Target, a DUF4258 domain-containing protein from Sorangium cellulosum: MAAVLAEPLAPPAAKALILDTLANGEVTFSNHALDEMSKEDPDITEEEVFAVLRGGIVEPAEFRSGSWRYRVRAMGVYVVIAFRSEIRVKVVTAWRVRR

Starting binder, a nanobody: QVQLQESGGGLVAAGGSLRLSCAASGNTRSIRTVGWYRQAPGKERELVASIPLGADPIYADSVKGRFTISRDNAKNTVYLAMASLKPEDTAVYYCAASLSYVLGPAAYLEGRYDYWGQGTQVTVSS

Structure prediction before any mutation:
Amino acid sequence: MAAVLAEPLAPPAAKALILDTLANGEVTFSNHALDEMSKEDPDITEEEVFAVLRGGIVEPAEFRSGSWRYRVRAMGVYVVIAFRSEIRVKVVTAWRVRR
Amino acid sequence: QVQLQESGGGLVAAGGSLRLSCAASGNTRSIRTVGWYRQAPGKERELVASIPLGADPIYADSVKGRFTISRDNAKNTVYLAMASLKPEDTAVYYCAASLSYVLGPAAYLEGRYDYWGQGTQVTVSS
């Protein structure tokens, strides 16, 4: 049984947990995230989101819609995630910043 | 939303080979991970192999080097090629699917799989 996750996490701790989850956990994409990714030109792929999460810079957490959210940026793409547990990450949305 | 149908089970002599198929239907585009589990009489169900979309397969230690999991996305089918079969491989084999990427050791957590097939019997005679 994992301990209760004490949020918000500072960016270095959030990055570490994201990386651990990508190696050893579960990643889910919300329907909203998939819809937003398909609206980009070109589309943002799920593979691209994984690349951003692995290599990107984590910004300080923001509380939105009932949960803590973390923006991760790399390669002109922003990805927003929420932790569902110490082993589960949900991709909430993603978009391209330079058009 | 997703239905899974296993096939290819049967009786085989020790040292033999068998290929199981797991055909998916329904909302198959949402499947991100497929796994094979097995349950022998009187034992808990255990992971055999798992294949996340775009990632390397994961195998239980007891089957490494003997079993190969593979995916044919055009047919919405996942295969388990079983070679060098042993009597201890005798079990009902279940296909399972998740709408999430289930990565590394998380594959051992059965609760991460949203859909399960009905199972196919594999019997390995001595």

The site spans target residues 21 to 29, helix residues including Glu46, Glu47 and Phe50, and nearby Ile87 and Arg88. The binder's CDR3 loop runs along the first stretch, pairing backbones through Tyr101 and Leu103, while its CDR1 residue Arg32 forms a salt bridge with target Glu46. Numbering is sequential along each chain, not by an antibody scheme.

All structures and binding changes here are predictions from a computational model, not measurements. Mutations are always in the binder, and each mutant is built on and compared with the reference, the best design so far.

Q: What do G54F and I58V do in CDR2?

A: The mutant comes out ahead in the prediction and becomes the reference. Gly54 has no steady contact, whereas Phe54 packs against target Glu47. Position 58 makes no lasting contact either way, and binder Ser100 trades its hydrogen bond to target Thr28 for packing. The ring's added surface is the likelier benefit, though neither mutation is tested alone.

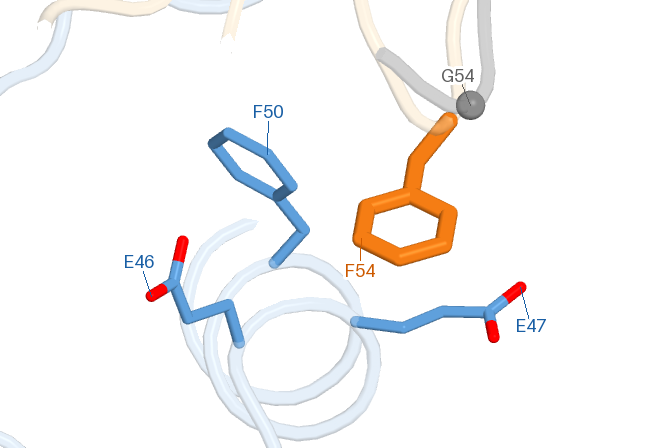
G54F near target Glu46, Glu47 and Phe50, with the old side chain gray, the new one orange and target residues blue. Here and below, any dashes link polar atoms that lie close in one sampled model; the text counts only contacts that most of the models share.

Q: How do G104M and A106H fare in CDR3?

A: They rank far worse. Gly104 only grazes target Ala23, while Met104 packs on Asn24, Gly25 and Ile87 and bonds to the Gly25 backbone. However, His106 loses alanine's contact with Gly25, and binder Pro105 leaves target Asn24. The larger side chains may unseat this part of the loop.

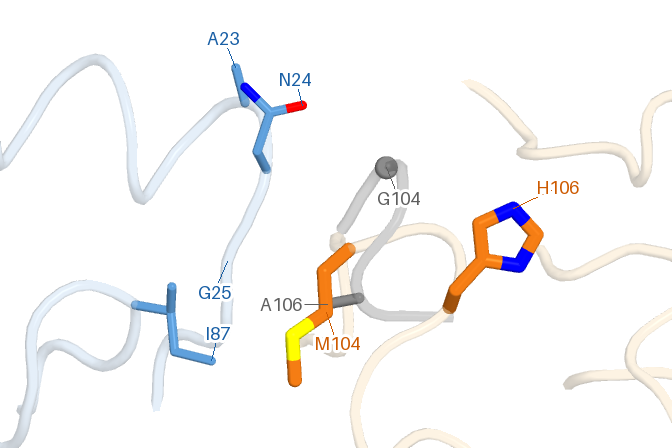
G104M and A106H with target Ala23, Asn24, Gly25 and Ile87.

Q: What happens with G111E?

A: The prediction is essentially level, so the reference stays. Neither residue at this CDR3 position steadily touches the target, and the accompanying loss of packing between binder Ser100 and target Thr28 appears to matter little.

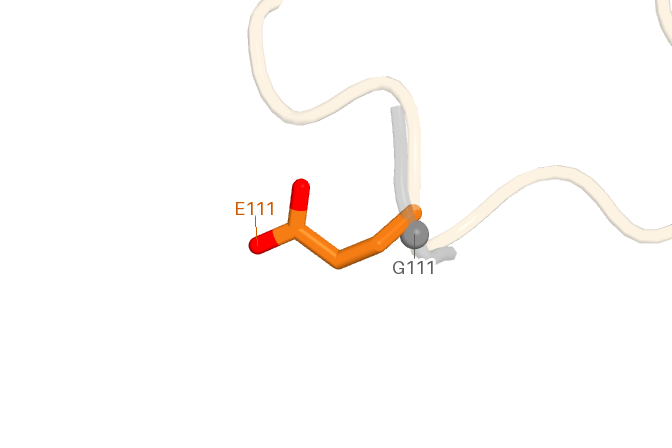
G111E, with no target residue close enough to draw.

Q: What about R32N, Y101N and L103H together?

A: The predicted effect is strongly negative, and the model cannot place the binder reliably. In the reference, Arg32 pairs with target Glu46, Tyr101 hydrogen-bonds to Glu46 and packs against it, Phe29 and Phe50, and Leu103 rests on Leu22. Losing charge and hydrophobic surface probably hurts, but the mutations cannot be separated.

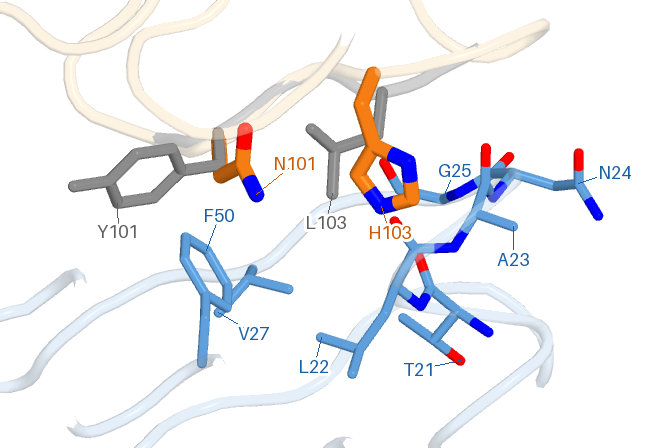
Y101N and L103H laid onto the reference pose, near target Leu22, Val27 and Phe50.

Q: And L103P with R112K?

A: This pair falls far behind in the prediction, with no dependable pose. Lys112 keeps the charge that arginine uses to pair with target Glu26. Proline lacks a backbone amide hydrogen, so it may disrupt the pairing of position 103 with target Gly25.

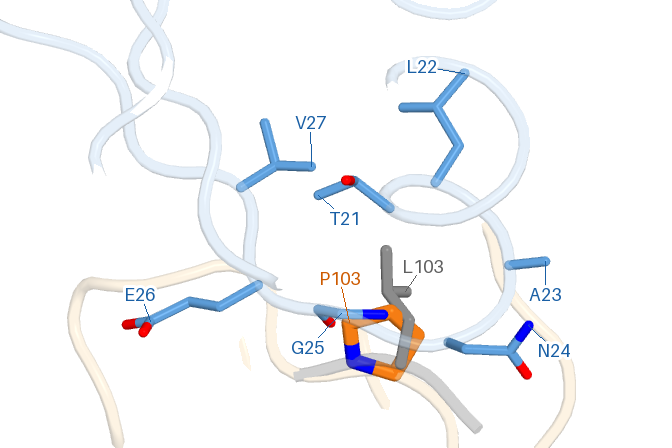
L103P beside target Leu22, Gly25 and Val27.

Q: Where do Y101Q and A106N leave the design?

A: It ranks far worse, and its placement is uncertain. Glutamine can hydrogen-bond but has no ring to lay against target Phe29 and Phe50. Asparagine may also crowd the spot where Ala106 meets target Gly25.

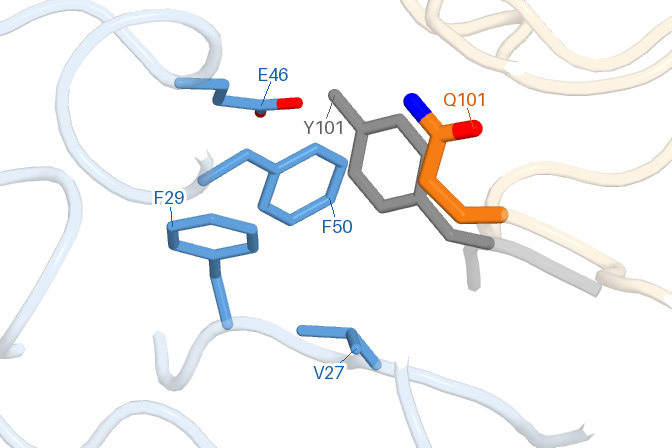
Y101Q among target Val27, Phe29, Glu46 and Phe50.

Q: What does S100N do?

A: The predicted effect is negative. Like serine, Asn100 in CDR3 hydrogen-bonds to target Glu26 and packs on Glu26 and Thr28, so the contacts do not explain the drop.

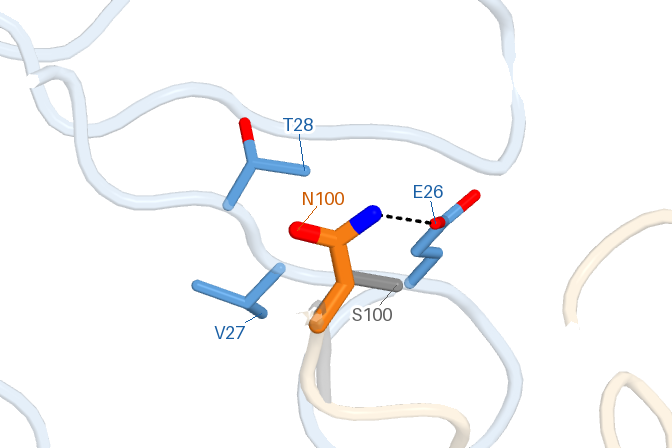
S100N beside target Glu26, Val27 and Thr28.

Q: How does the combination of R32Y, L103D and P105T rank?

A: Far worse, with no trustworthy pose. Tyr32 cannot form the salt bridge to target Glu46, Asp103 puts a charge where leucine meets target Leu22, and Thr105 replaces the proline lying against target Asn24. Any of these could contribute.

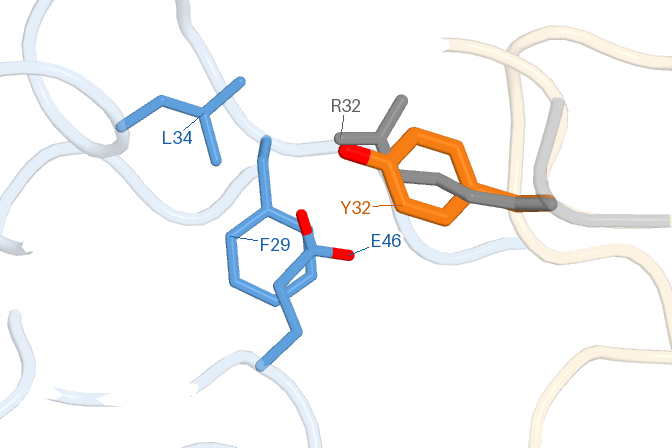
R32Y laid onto the reference pose, near target Phe29, Leu34 and Glu46.

Q: What follows from Y101N, G104I and A106Q?

A: The mutant comes out far behind in the prediction, and its binding geometry is unresolved. It gives up the ring that meets target Phe29 and Phe50 and enlarges the small residues beside target Ala23 and Gly25. Lost packing and crowding are both plausible causes.

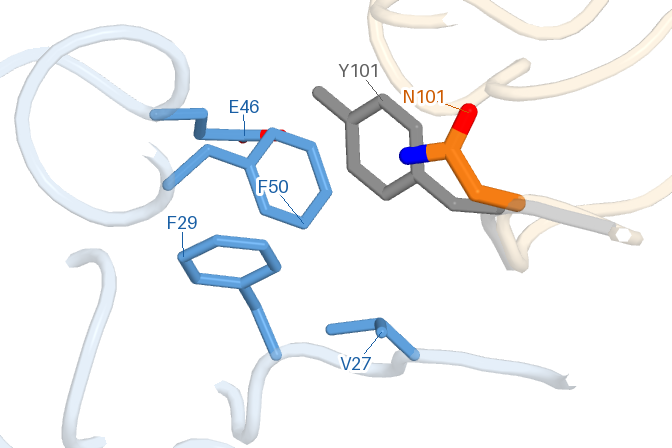
Y101N laid onto the reference pose, with target Val27, Phe29, Glu46 and Phe50.

Q: What is the effect of R32L with A106T?

A: It is strongly negative in the prediction, which settles on no clear pose. Leucine offers target Glu46 no charge partner, and branched threonine may fit less easily than alanine against target Gly25.

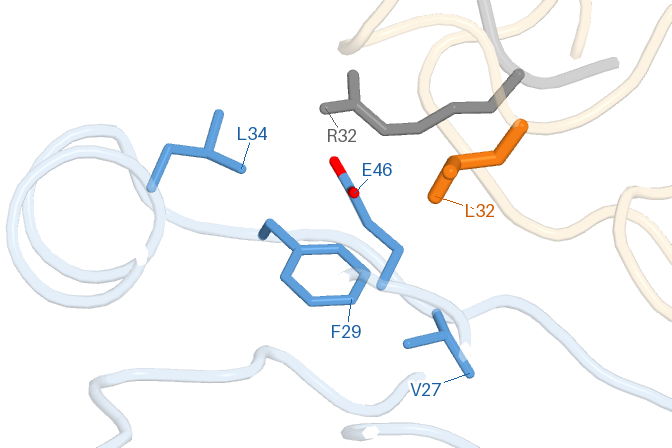
R32L near target Val27, Phe29, Leu34 and Glu46.

Q: What about R32K with R112N?

A: The pair ranks far worse, although Lys32 keeps the salt bridge to target Glu46. Arg112 pairs with target Glu26 while lying near the like charge of target Arg88, whereas Asn112 merely brushes Glu26. Binder Ser100 also stops packing on target Thr28. The cost could lie in lost contact at 112, in lysine being an imperfect substitute at 32, or in both.

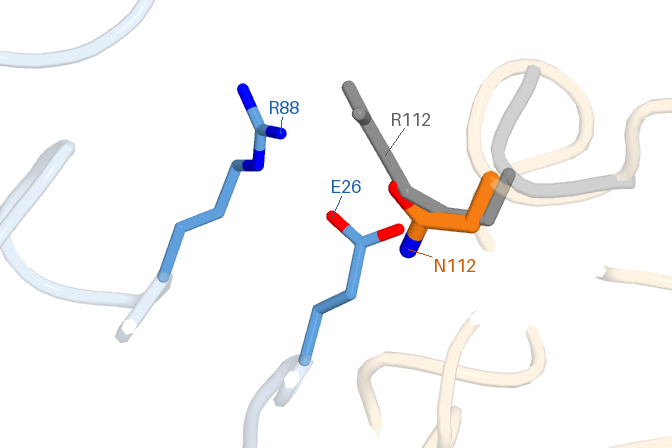
R112N with target Glu26 and Arg88.

Q: How do F54I and S100D compare?

A: They rank about even with the reference, which is retained. Ile54 extends the packing from target Glu47 to Glu46 and Phe50, while binder Tyr101 stops packing on Glu46. Asp100 hydrogen-bonds to target Thr28 instead of Glu26 and brings a negative charge close to that glutamate. Gains and losses may cancel.

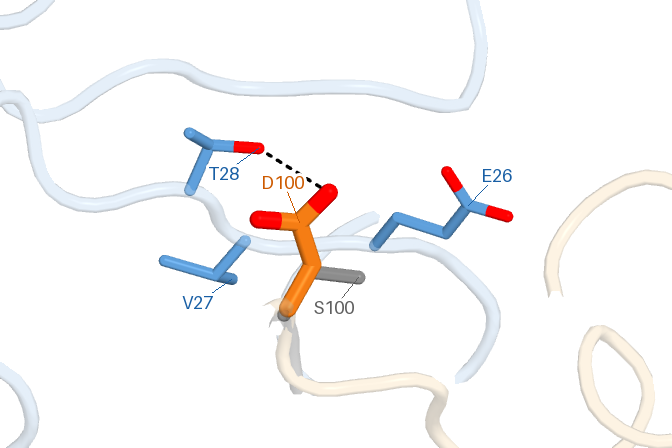
S100D beside target Glu26, Val27 and Thr28.

Q: What does R32Q do by itself?

A: It comes out far behind in the prediction, and the binder can no longer be placed with confidence. Glutamine is long and polar but neutral, so this lone mutation suggests that the salt bridge to target Glu46 is an important anchor.

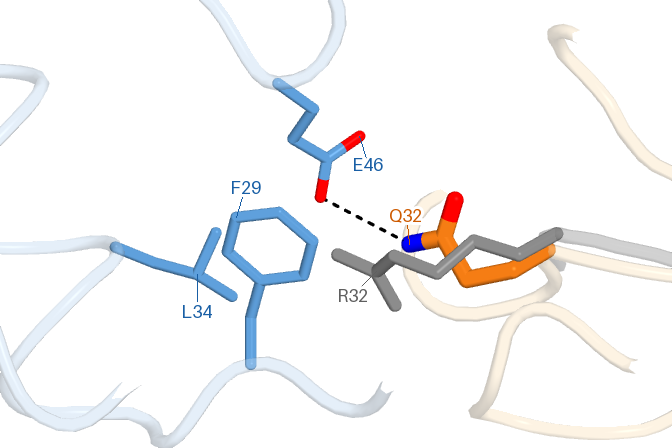
R32Q near target Phe29, Leu34 and Glu46.

Q: And L103Q by itself?

A: The predicted effect is strongly negative. Gln103 keeps the backbone pairing with target Gly25 and the packing on Leu22, adding a hydrogen bond to the Leu22 backbone and packing on Gly25. Binder Phe54 also reaches target Glu46. The contacts alone do not account for the loss, but burying a polar amide in place of leucine may cost more than the new bond repays.

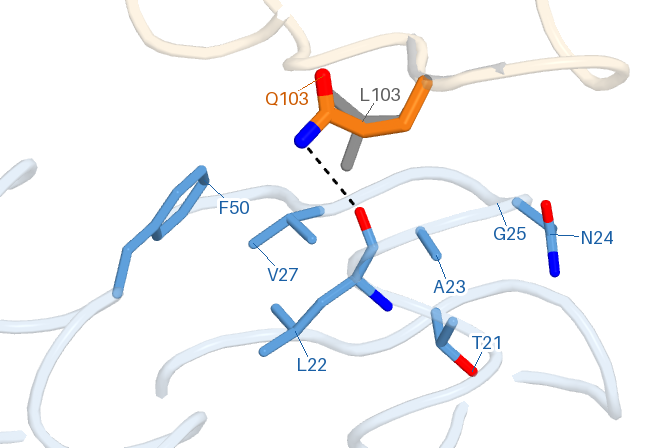
L103Q among target Leu22, Gly25, Val27 and Phe50.

Q: What happens with R112L?

A: This mutant ranks better and becomes the reference. Leu112 gives up the salt bridge with target Glu26 and packs against that residue instead, and it brings no positive charge near target Arg88. Relieving the repulsion while keeping contact probably explains the gain. The earlier Asn112 also removes the charge, but hardly reaches Glu26.

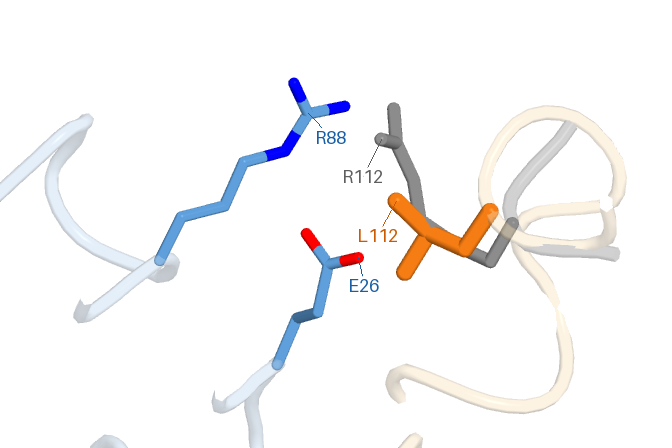
R112L with target Glu26 and Arg88.

Q: Where do A55L, S98A and P105N take the design?

A: They come out ahead in the prediction and are carried forward. Leu55 in CDR2 packs on target Phe50, where alanine makes no steady contact. Asn105 still packs on target Asn24, as proline does, and adds side-chain and backbone hydrogen bonding. Position 98 stays off the interface. Binder Phe54 now also meets target Glu46 and Phe50, and binder Leu103 reaches Phe50. Both the hydrophobic cluster and the new bonds may help, but their shares are unknown.

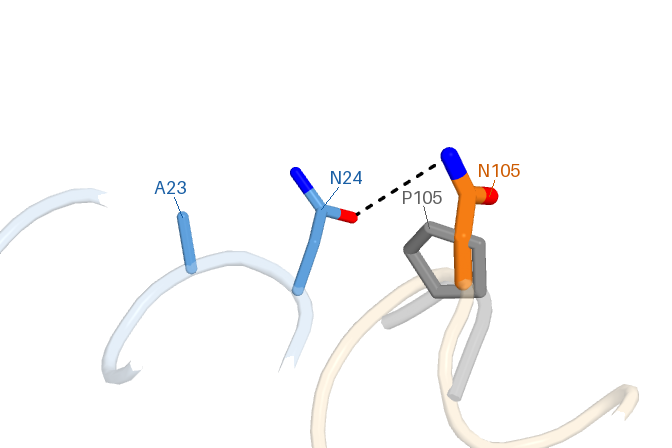
P105N beside target Ala23 and Asn24.

Q: How do Y101N and L103Y fare?

A: They rank far worse. Asn101 keeps the backbone pairing with target Val27 and the hydrogen bond to Glu46, but loses the packing on Phe29, Glu46 and Phe50. Tyr103 retains leucine's contacts and adds target Val27, and binder Arg32 gains packing on Glu46. These additions apparently cannot replace the ring at 101, though Tyr103 may carry its own cost.

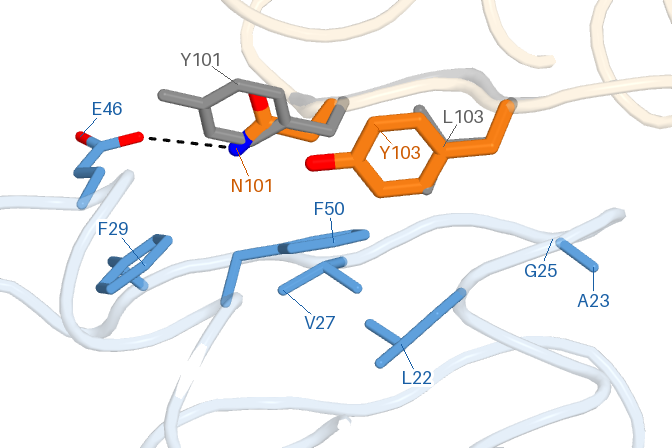
L103Y and Y101N with target Leu22, Val27, Phe29, Glu46 and Phe50.

Q: What comes of Y101F, G104T and L109V?

A: The predicted effect is strongly negative. Phe101 preserves the ring's packing and adds target Val27, but has no hydroxyl for Glu46. Thr104 exchanges glycine's backbone bond with target Ala23 for bonds to Asn24 and Gly25, and Val109 loses leucine's faint touch on target Ile87. Binder Asn105 loses its hydrogen bonds to Asn24 and Leu103 leaves Phe50, while Arg32 and Ser100 gain some packing. Either the missing hydroxyl or a shifted loop could be responsible.

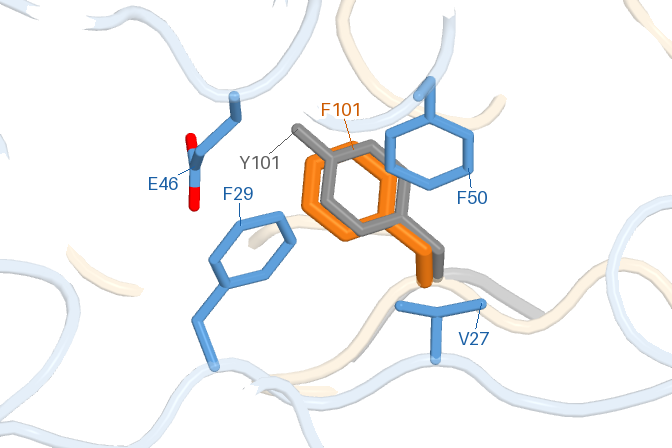
Y101F among target Val27, Phe29, Glu46 and Phe50.

Q: What does Y101K do?

A: It falls far behind in the prediction, leaving no reliable pose. Lysine could in principle pair with target Glu46, but its flexible, charged side chain is probably a poor replacement for a ring against Phe29 and Phe50.

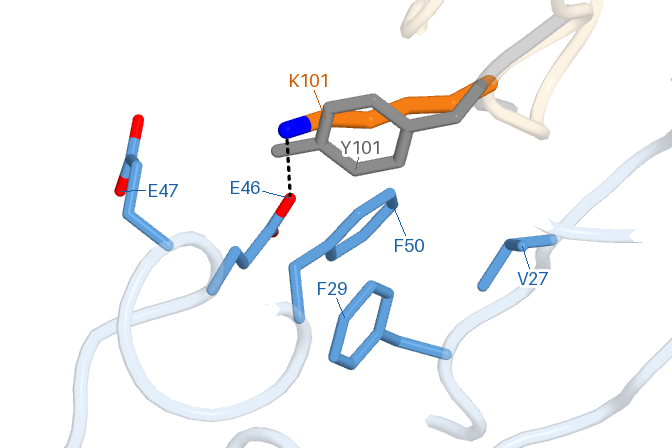
Y101K near target Phe29, Glu46, Glu47 and Phe50.

The best design overall carries G54F, A55L, I58V, S98A, P105N and R112L. It ranks far better than the start, and its predicted interface is confident.

Final binder: QVQLQESGGGLVAAGGSLRLSCAASGNTRSIRTVGWYRQAPGKERELVASIPLFLDPVYADSVKGRFTISRDNAKNTVYLAMASLKPEDTAVYYCAAALSYVLGNAAYLEGLYDYWGQGTQVTVSS

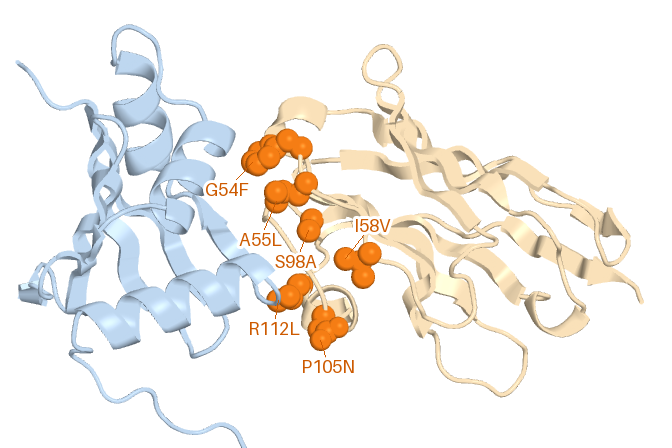
The final complex, with the target pale blue, the binder pale orange and the changed side chains as orange spheres.

What does this target want from a binder? The predictions favor a CDR3 that pairs backbones with target Gly25 and Val27, anchored by Arg32 at target Glu46, Tyr101 against Phe29, Glu46 and Phe50, and Leu103 against Leu22 and Phe50. Every mutant that alters one of these anchors ranks far worse, and each has a single mutation confirming its sensitivity.

Around that core, the predictions favor hydrophobic side chains at binder positions 54 and 55 to cover target Phe50 and its helix, serine at 100, asparagine at 105 to hydrogen-bond with target Asn24, and leucine at 112 to pack on target Glu26. Small Gly104 and Ala106 look safest, although they are only changed alongside other positions. The predictions argue against removing the charge at 32 or the ring at 101, putting a polar side chain at 103, and keeping a salt bridge at 112 that also places a positive charge beside target Arg88.